# Shaping a minibinder for a Sel1 repeat protein

The target is a Sel1 repeat family protein from the FCB group: MSRAFVNEDAGGPERRYNLPKRDDPGYDAAAAWALLEGANAGDSYGAELATGYGWGEPRLRPHVERILADARAEGNERLQQLAERFLRA

The starting binder is: QNLSKKERKELFKRQKEYLEGGKEPEYLKKIEERYGDPSVAEKNFAKLKEEYKKNPSEEVLDKGFSNIELDILEEYARKRRAQQ

In silico complex, binder last:
């Protein structure tokens, strides 16, 4: 995916997404947020590289389902769209 | 949501350059190199160009480029899952 039309943050993908260490118990929850955040910003390649997960990763589904439920409750239509498309992938 | 107001304006400038400045072939080449098949992106760029001609707004650009990326992500997620 070309990143020519997206945000070009200094320091690379891992720094942009502020992920914990990979053995952290909260890693997968943070990775789910990073993937949704990256898609929102047009930086999905960077988010996949940083997290080590691909879009639609089954291991992340419970986290994304929680995010979706919260997005629906809050009326956050953009986050709802991102989460729904993650889950159908 | 994580982009500043300045970053969003810069993003829209680059998106306009793709649609008006003829950088679509370069983008599609990178999609082909990375994912092997640019056809989803080609289809969505054609739709986006038509929508932008009718309504040249930042909302059309933002939605259009996001939809292109999400469609590509879904296709490559399906391919990746089939290989696992």

Every structure and outcome here is a computed prediction, untested by experiment.

## The binder's fourth helix and N-terminal region

Is the interaction likely to be reinforced by swapping binder glutamine 15 to alanine and asparagine 67 to aspartate? No, likely undermined. Binder Gln15 has no lasting contact and Asn67 only grazes target Gln81 and Arg85, so the contacts don't explain why this variant cannot be placed reliably.

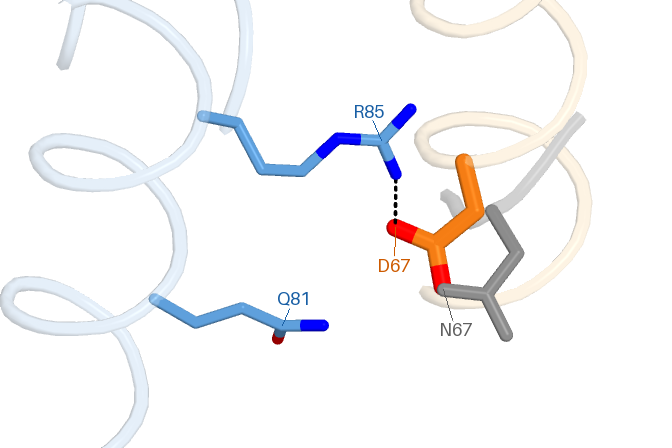
Asparagine 67 to aspartate, with the old side chain gray, the new one orange, and target Gln81 and Arg85 blue. Only one of the repeated predictions is pictured each time, with dashes for its possible hydrogen bonds; some don't hold up in repeat predictions, and the text doesn't count them.

Compared with the running best, still the starting design, does swapping glutamine 1 to valine and glutamate 69 to aspartate improve binding? No, predicted binding declines, and the pose becomes uncertain. Binder Gln1 only brushes target Asn40, but binder Glu69 hydrogen-bonds to the backbone and side chain of target Ser44. Aspartate may be too short for that, though neither swap is isolated.

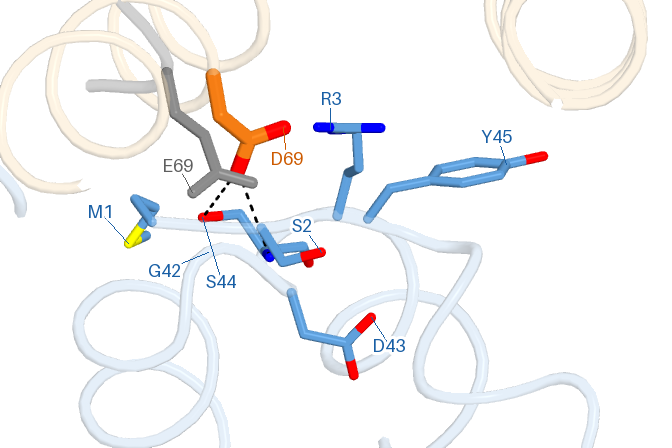
Glutamate 69 to aspartate, beside target Gly42, Asp43 and Ser44.

Imagine changing only glutamate 74 to leucine. How would affinity compare? It is predicted to be far lower, with no dependable pose. Binder Glu74 forms salt bridges with target Arg85 and Arg88, which uncharged leucine cannot replace.

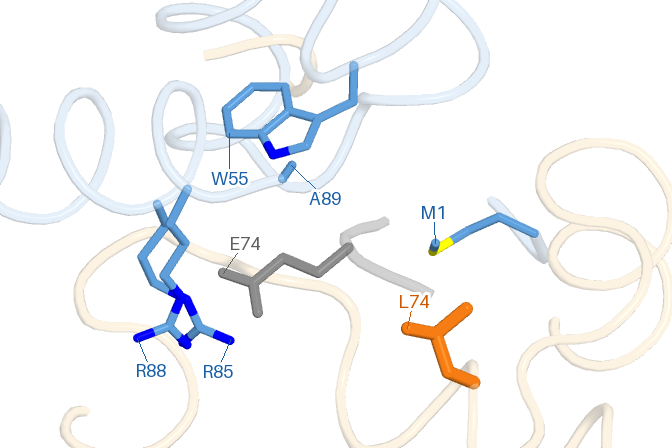
Glutamate 74 to leucine, overlaid on the earlier pose, with target Arg85 and Arg88.

Is swapping asparagine 2 to serine likely to reinforce the interaction? Yes, likely reinforced, and this becomes the running best. Neither residue holds a contact, so the effect may be indirect: the binder shifts, bringing its Glu69 against target Phe5.

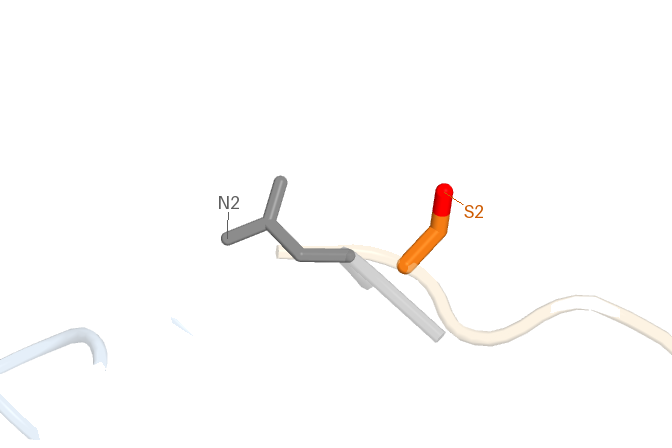
Asparagine 2 to serine, with the old binder overlaid on the new pose and no target residue near enough to draw.

Against the new running best, does swapping phenylalanine 12 to proline and glutamine 15 to methionine improve binding? No, predicted binding declines, and placement is unreliable. Binder Phe12 has no lasting contact, and Gln15 merely grazes target Ser2. Proline may disrupt the first helix, but this round cannot separate the swaps.

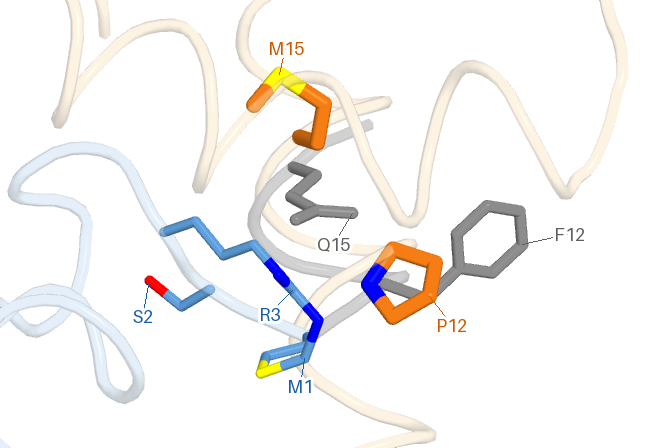
Phenylalanine 12 to proline and glutamine 15 to methionine, overlaid on the earlier pose, with target Met1, Ser2 and Arg3.

Suppose we swap glutamine 1 to arginine and serine 66 to phenylalanine. How would affinity compare? It is predicted to be higher, and both swaps carry forward. Binder Ser66 hydrogen-bonds to target Arg78, whereas the phenylalanine ring lies against target Arg78, Gln81 and Leu82, plausibly burying more nonpolar surface. Binder residue 1 moves from target Glu37 to Trp33, and binder Leu3 settles against target Glu37, Asn40 and Leu79. Either swap could be responsible.

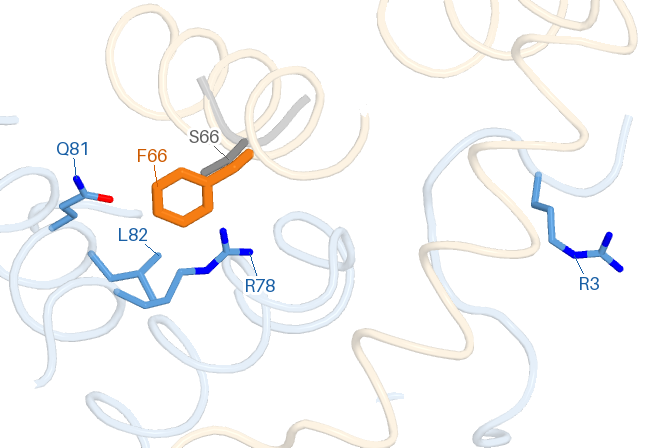
Serine 66 to phenylalanine, with target Arg78, Gln81 and Leu82.

## Around target Asn40, Ser44 and Arg85

Is the interaction likely to be reinforced by swapping asparagine 67 to methionine? No, likely left as is, so asparagine stays. Both side chains skim target Arg85, and methionine also brushes target Gln81. Binder Leu3 trades its new contacts for target Ala41, suggesting they are dispensable.

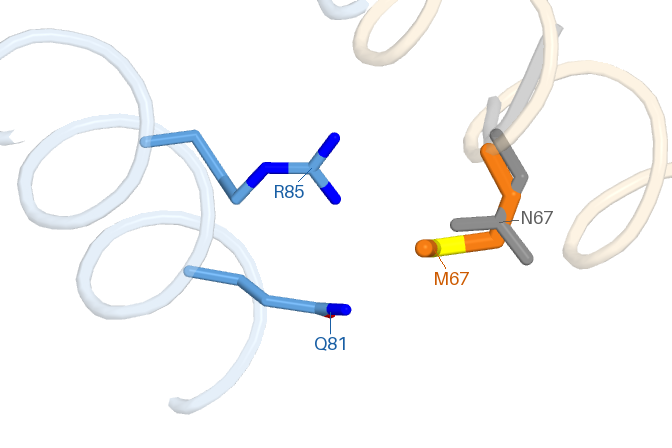
Asparagine 67 to methionine, with target Gln81 and Arg85.

Does swapping arginine 8 to tryptophan and glutamate 69 to serine improve on the running best? No, predicted binding declines sharply. Replacing binder Arg8 removes a like charge near target Arg78, but also a contact with target Asn40. Serine loses glutamate's hydrogen bonds to target Ser44 and its packing around target Ala39 and Gly42, plausibly the larger cost.

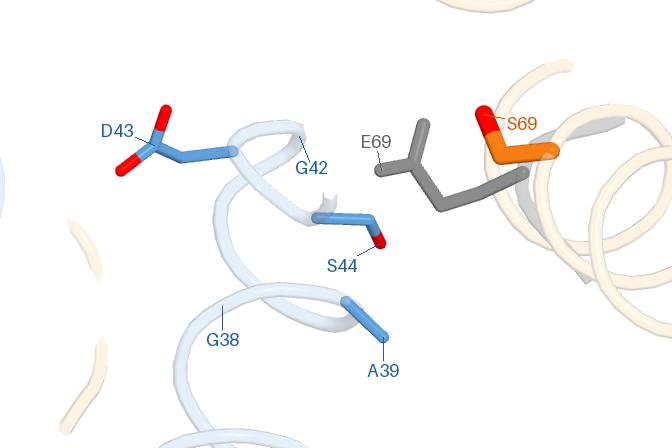
Glutamate 69 to serine, with target Ala39, Gly42 and Ser44.

Imagine swapping arginine 1 to valine and tyrosine 76 to histidine. Where would affinity land? Higher, by prediction, and both join the running best. Arginine rests on target Trp33, while valine nestles among target Leu36, Glu37, Asn40, Leu79 and Leu82, with a backbone hydrogen bond to Asn40. As the pose shifts, binder Leu3 loses its contacts and binder Tyr35 hydrogen-bonds to the backbone of target Tyr45. Binder position 76 has no steady contact either way, so valine's fit among leucines is the likelier, though unproven, cause.

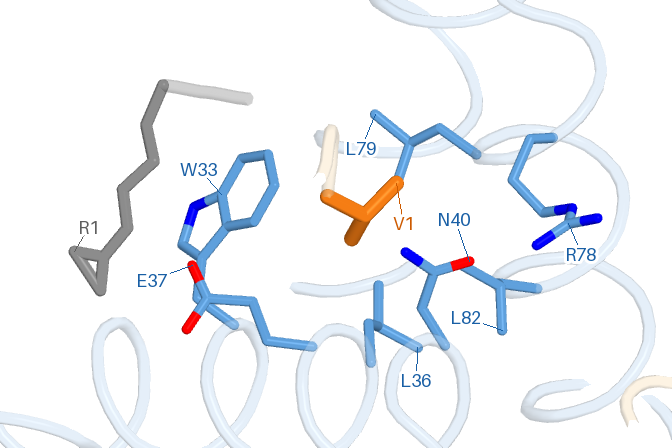
Arginine 1 to valine, with the old binder overlaid on the new pose, near target Trp33, Leu36, Asn40 and Leu79.

Is swapping alanine 77 to glycine likely to reinforce the interaction? No, likely undermined. Alanine's light touch on target Trp55 and Ala89 disappears, along with binder Tyr35's hydrogen bond and binder Arg80's packing against target Gly54. Flexible glycine may loosen the fourth helix.

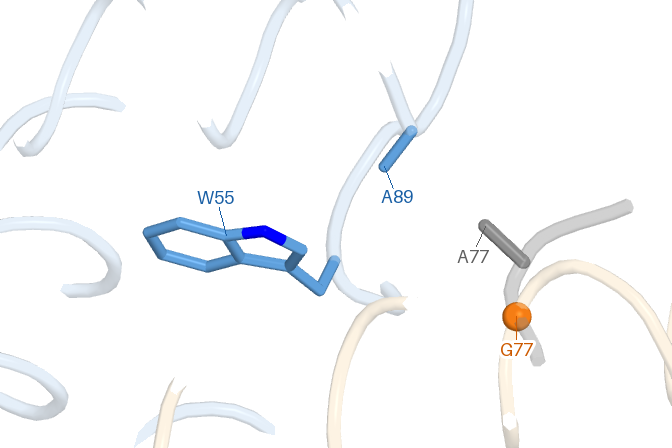
Alanine 77 to glycine, with target Trp55 and Ala89.

Compared with the running best, does swapping leucine 70 to tryptophan improve binding? No, predicted binding falls steeply. Leucine sits against target Trp55 and Arg85. Tryptophan leaves Trp55 and adds target Ala39, Arg78, Gln81 and Leu82. Yet the binder shifts, parting its Tyr35 from target Tyr45 and bringing its own Arg78 near target Arg88. The extra bulk seems to spoil the wider fit.

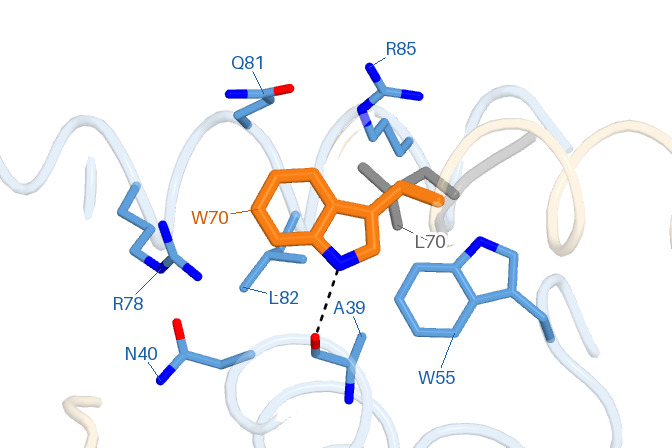
Leucine 70 to tryptophan, with target Ala39, Trp55, Leu82 and Arg85.

Suppose we swap valine 1 to glutamine and glutamate 69 to phenylalanine. How would affinity compare? It is expected to be far lower. Glutamine leaves valine's site to hydrogen-bond with target Trp33. Phenylalanine touches target Val6, Gly42 and Ser44 but lacks glutamate's hydrogen bonds. Both losses may contribute.

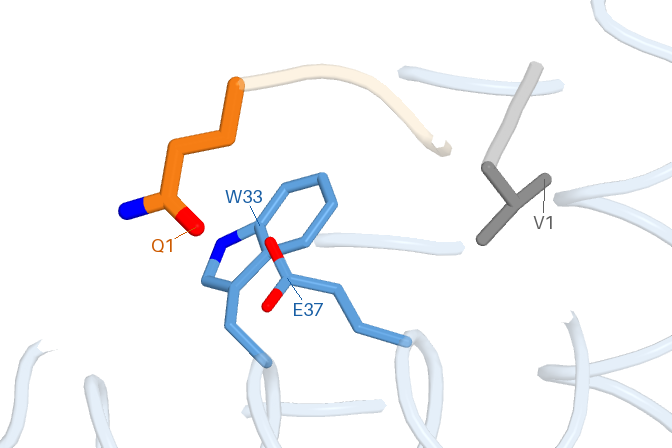
Valine 1 to glutamine, with the old binder overlaid on the new pose, near target Trp33 and Glu37.

Is the interaction likely to be reinforced by swapping leucine 70 to lysine? No, likely badly undermined, with no trustworthy pose. Lysine would put a positive charge where leucine meets target Trp55 and Arg85, probably repelling the arginine.

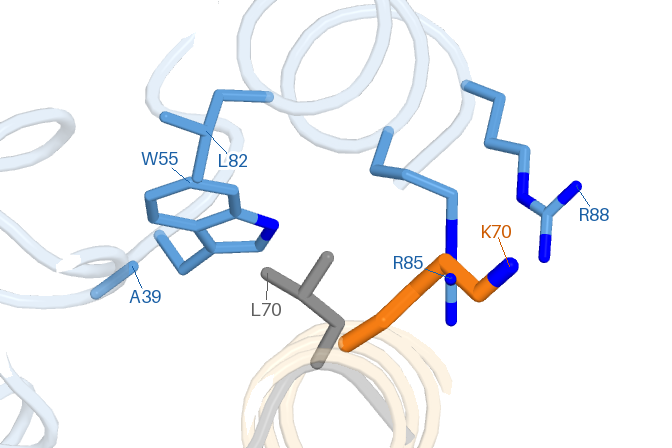
Leucine 70 to lysine, overlaid on the earlier pose, with target Trp55 and Arg85.

Does swapping glutamate 69 to tryptophan improve on the running best? No, modelled binding declines greatly. Tryptophan still touches target Ser44, but without hydrogen bonds. Binder Val1 also loses its bond to target Asn40, and binder Tyr35 its packing against target Tyr45. This round isolates position 69, supporting the inference that glutamate's reach and hydrogen bonding matter.

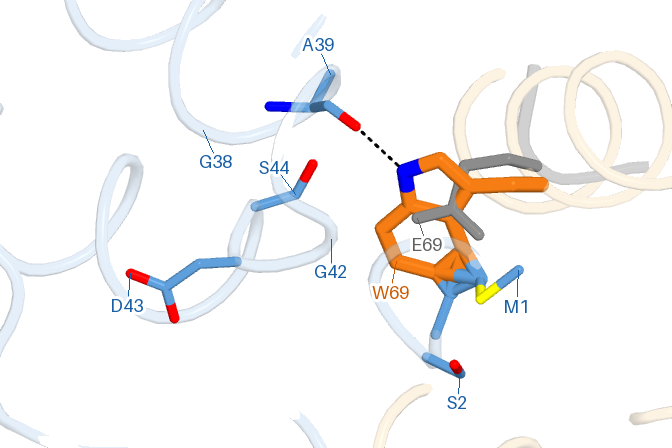
Glutamate 69 to tryptophan, with target Ala39, Gly42 and Ser44.

## The flanks at target Tyr45 and Arg78

Imagine changing only arginine 34 to methionine. How would affinity compare? It is predicted to be roughly unchanged, so arginine stays. Both lie against target Tyr45, suggesting that the contact relies on a long side chain more than on charge.

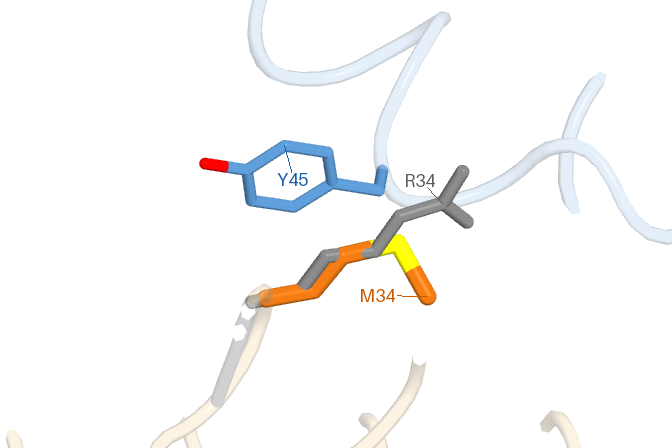
Arginine 34 to methionine, with target Tyr45.

Is swapping leucine 11 to phenylalanine and aspartate 62 to glutamate likely to reinforce the interaction? No, likely left as is, and neither is kept. Leucine grazes target Ala41, while phenylalanine presses against it and target Gly42. Either acid forms a salt bridge with target Arg78. Binder Val1 exchanges target Glu37 and Asn40 for Trp33, so gains and losses may cancel.

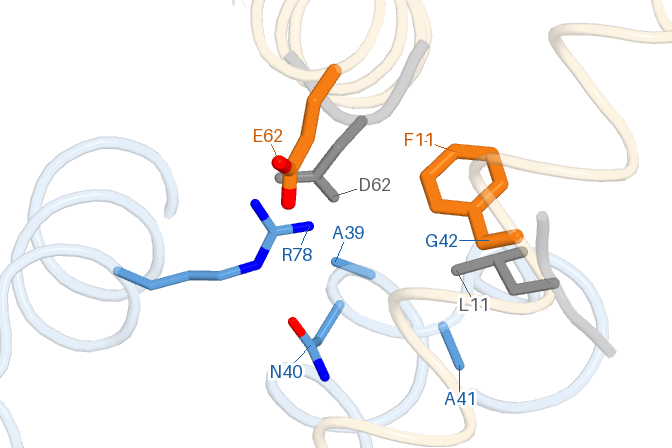
Leucine 11 to phenylalanine and aspartate 62 to glutamate, with target Ala41, Gly42 and Arg78.

Against the running best, does swapping phenylalanine 66 to asparagine and leucine 73 to isoleucine improve binding? No, predicted binding drops sharply. Asparagine gives up the ring's packing for hydrogen bonds to the target backbone at Asn40 and Gly42, and binder Val1 loses target Glu37 and Asn40. Isoleucine keeps leucine's contacts with target Ser44 and Trp55, which points toward position 66 without proving it.

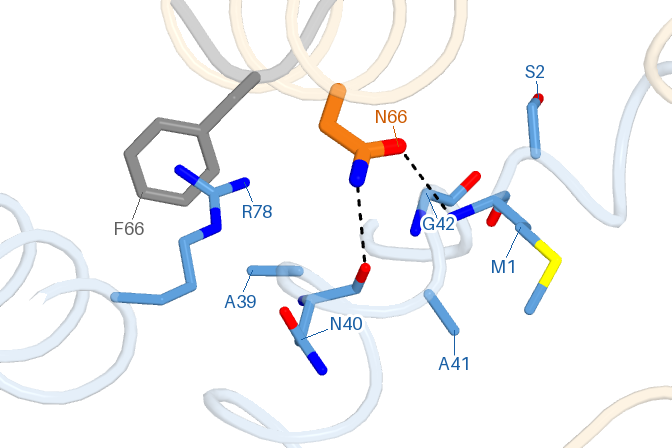
Phenylalanine 66 to asparagine, with target Asn40, Gly42 and Arg78.

Picture swapping phenylalanine 66 to tyrosine and arginine 80 to tyrosine. How would affinity compare? It is predicted to be lower. Binder Tyr66 keeps the ring's contacts and adds a hydrogen bond to target Gln81. Binder Tyr80, however, loses arginine's contact with target Gly54 and its hydrogen bond to the backbone of target Trp55. That loss seems the likelier cause, though the swaps come together.

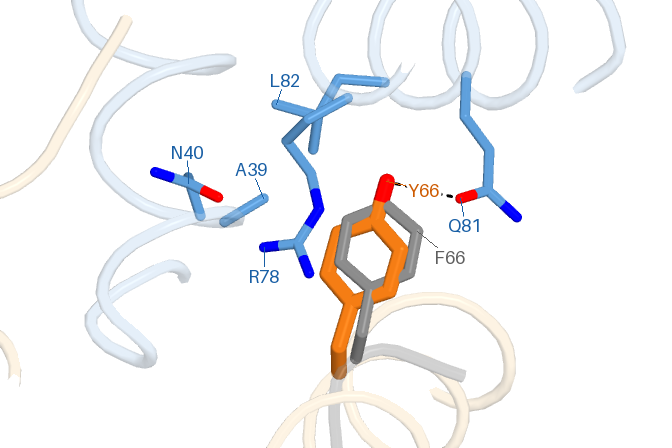
Phenylalanine 66 to tyrosine, with target Arg78, Gln81 and Leu82.

## The whole interface

The overall best carries Val1, Ser2, Phe66 and His76, and is predicted to bind far better than the start, with a confidently modelled interface: VSLSKKERKELFKRQKEYLEGGKEPEYLKKIEERYGDPSVAEKNFAKLKEEYKKNPSEEVLDKGFFNIELDILEEHARKRRAQQ

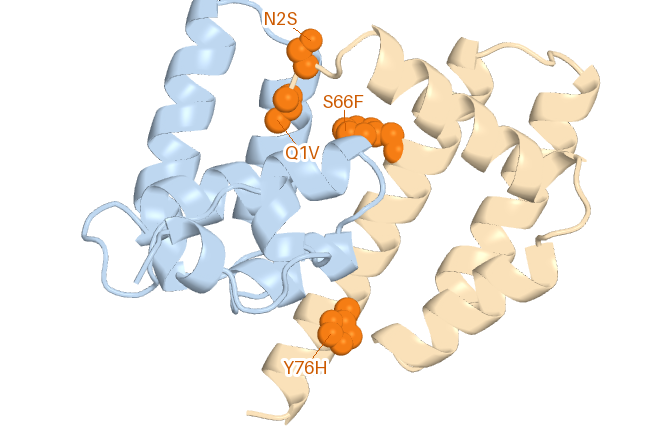
The final complex, with the target pale blue, the binder pale orange and side chains that differ from the start as orange spheres.

So what does this target want? The predictions favor an interface carried mainly by the binder's fourth helix. Single swaps support glutamate at 69 for target Ser44, a medium-sized nonpolar leucine at 70 for target Trp55 and Arg85, glutamate at 74 for target Arg85 and Arg88, and helix-friendly alanine at 77. Paired swaps suggest an aromatic ring at 66, a small nonpolar residue at 1 and arginine at 80. Serine is favored at 2 without a direct contact. Binder Tyr35, Asp62, Asp71, Leu73 and Arg81 also meet the target, though no round isolates them, while positions 34 and 67 tolerate methionine.

The predictions argue against shortening the binder's residue 69 or making it aromatic, adding bulk or positive charge at 70, removing the acid at 74, and placing glycine or, less certainly, proline in a helix.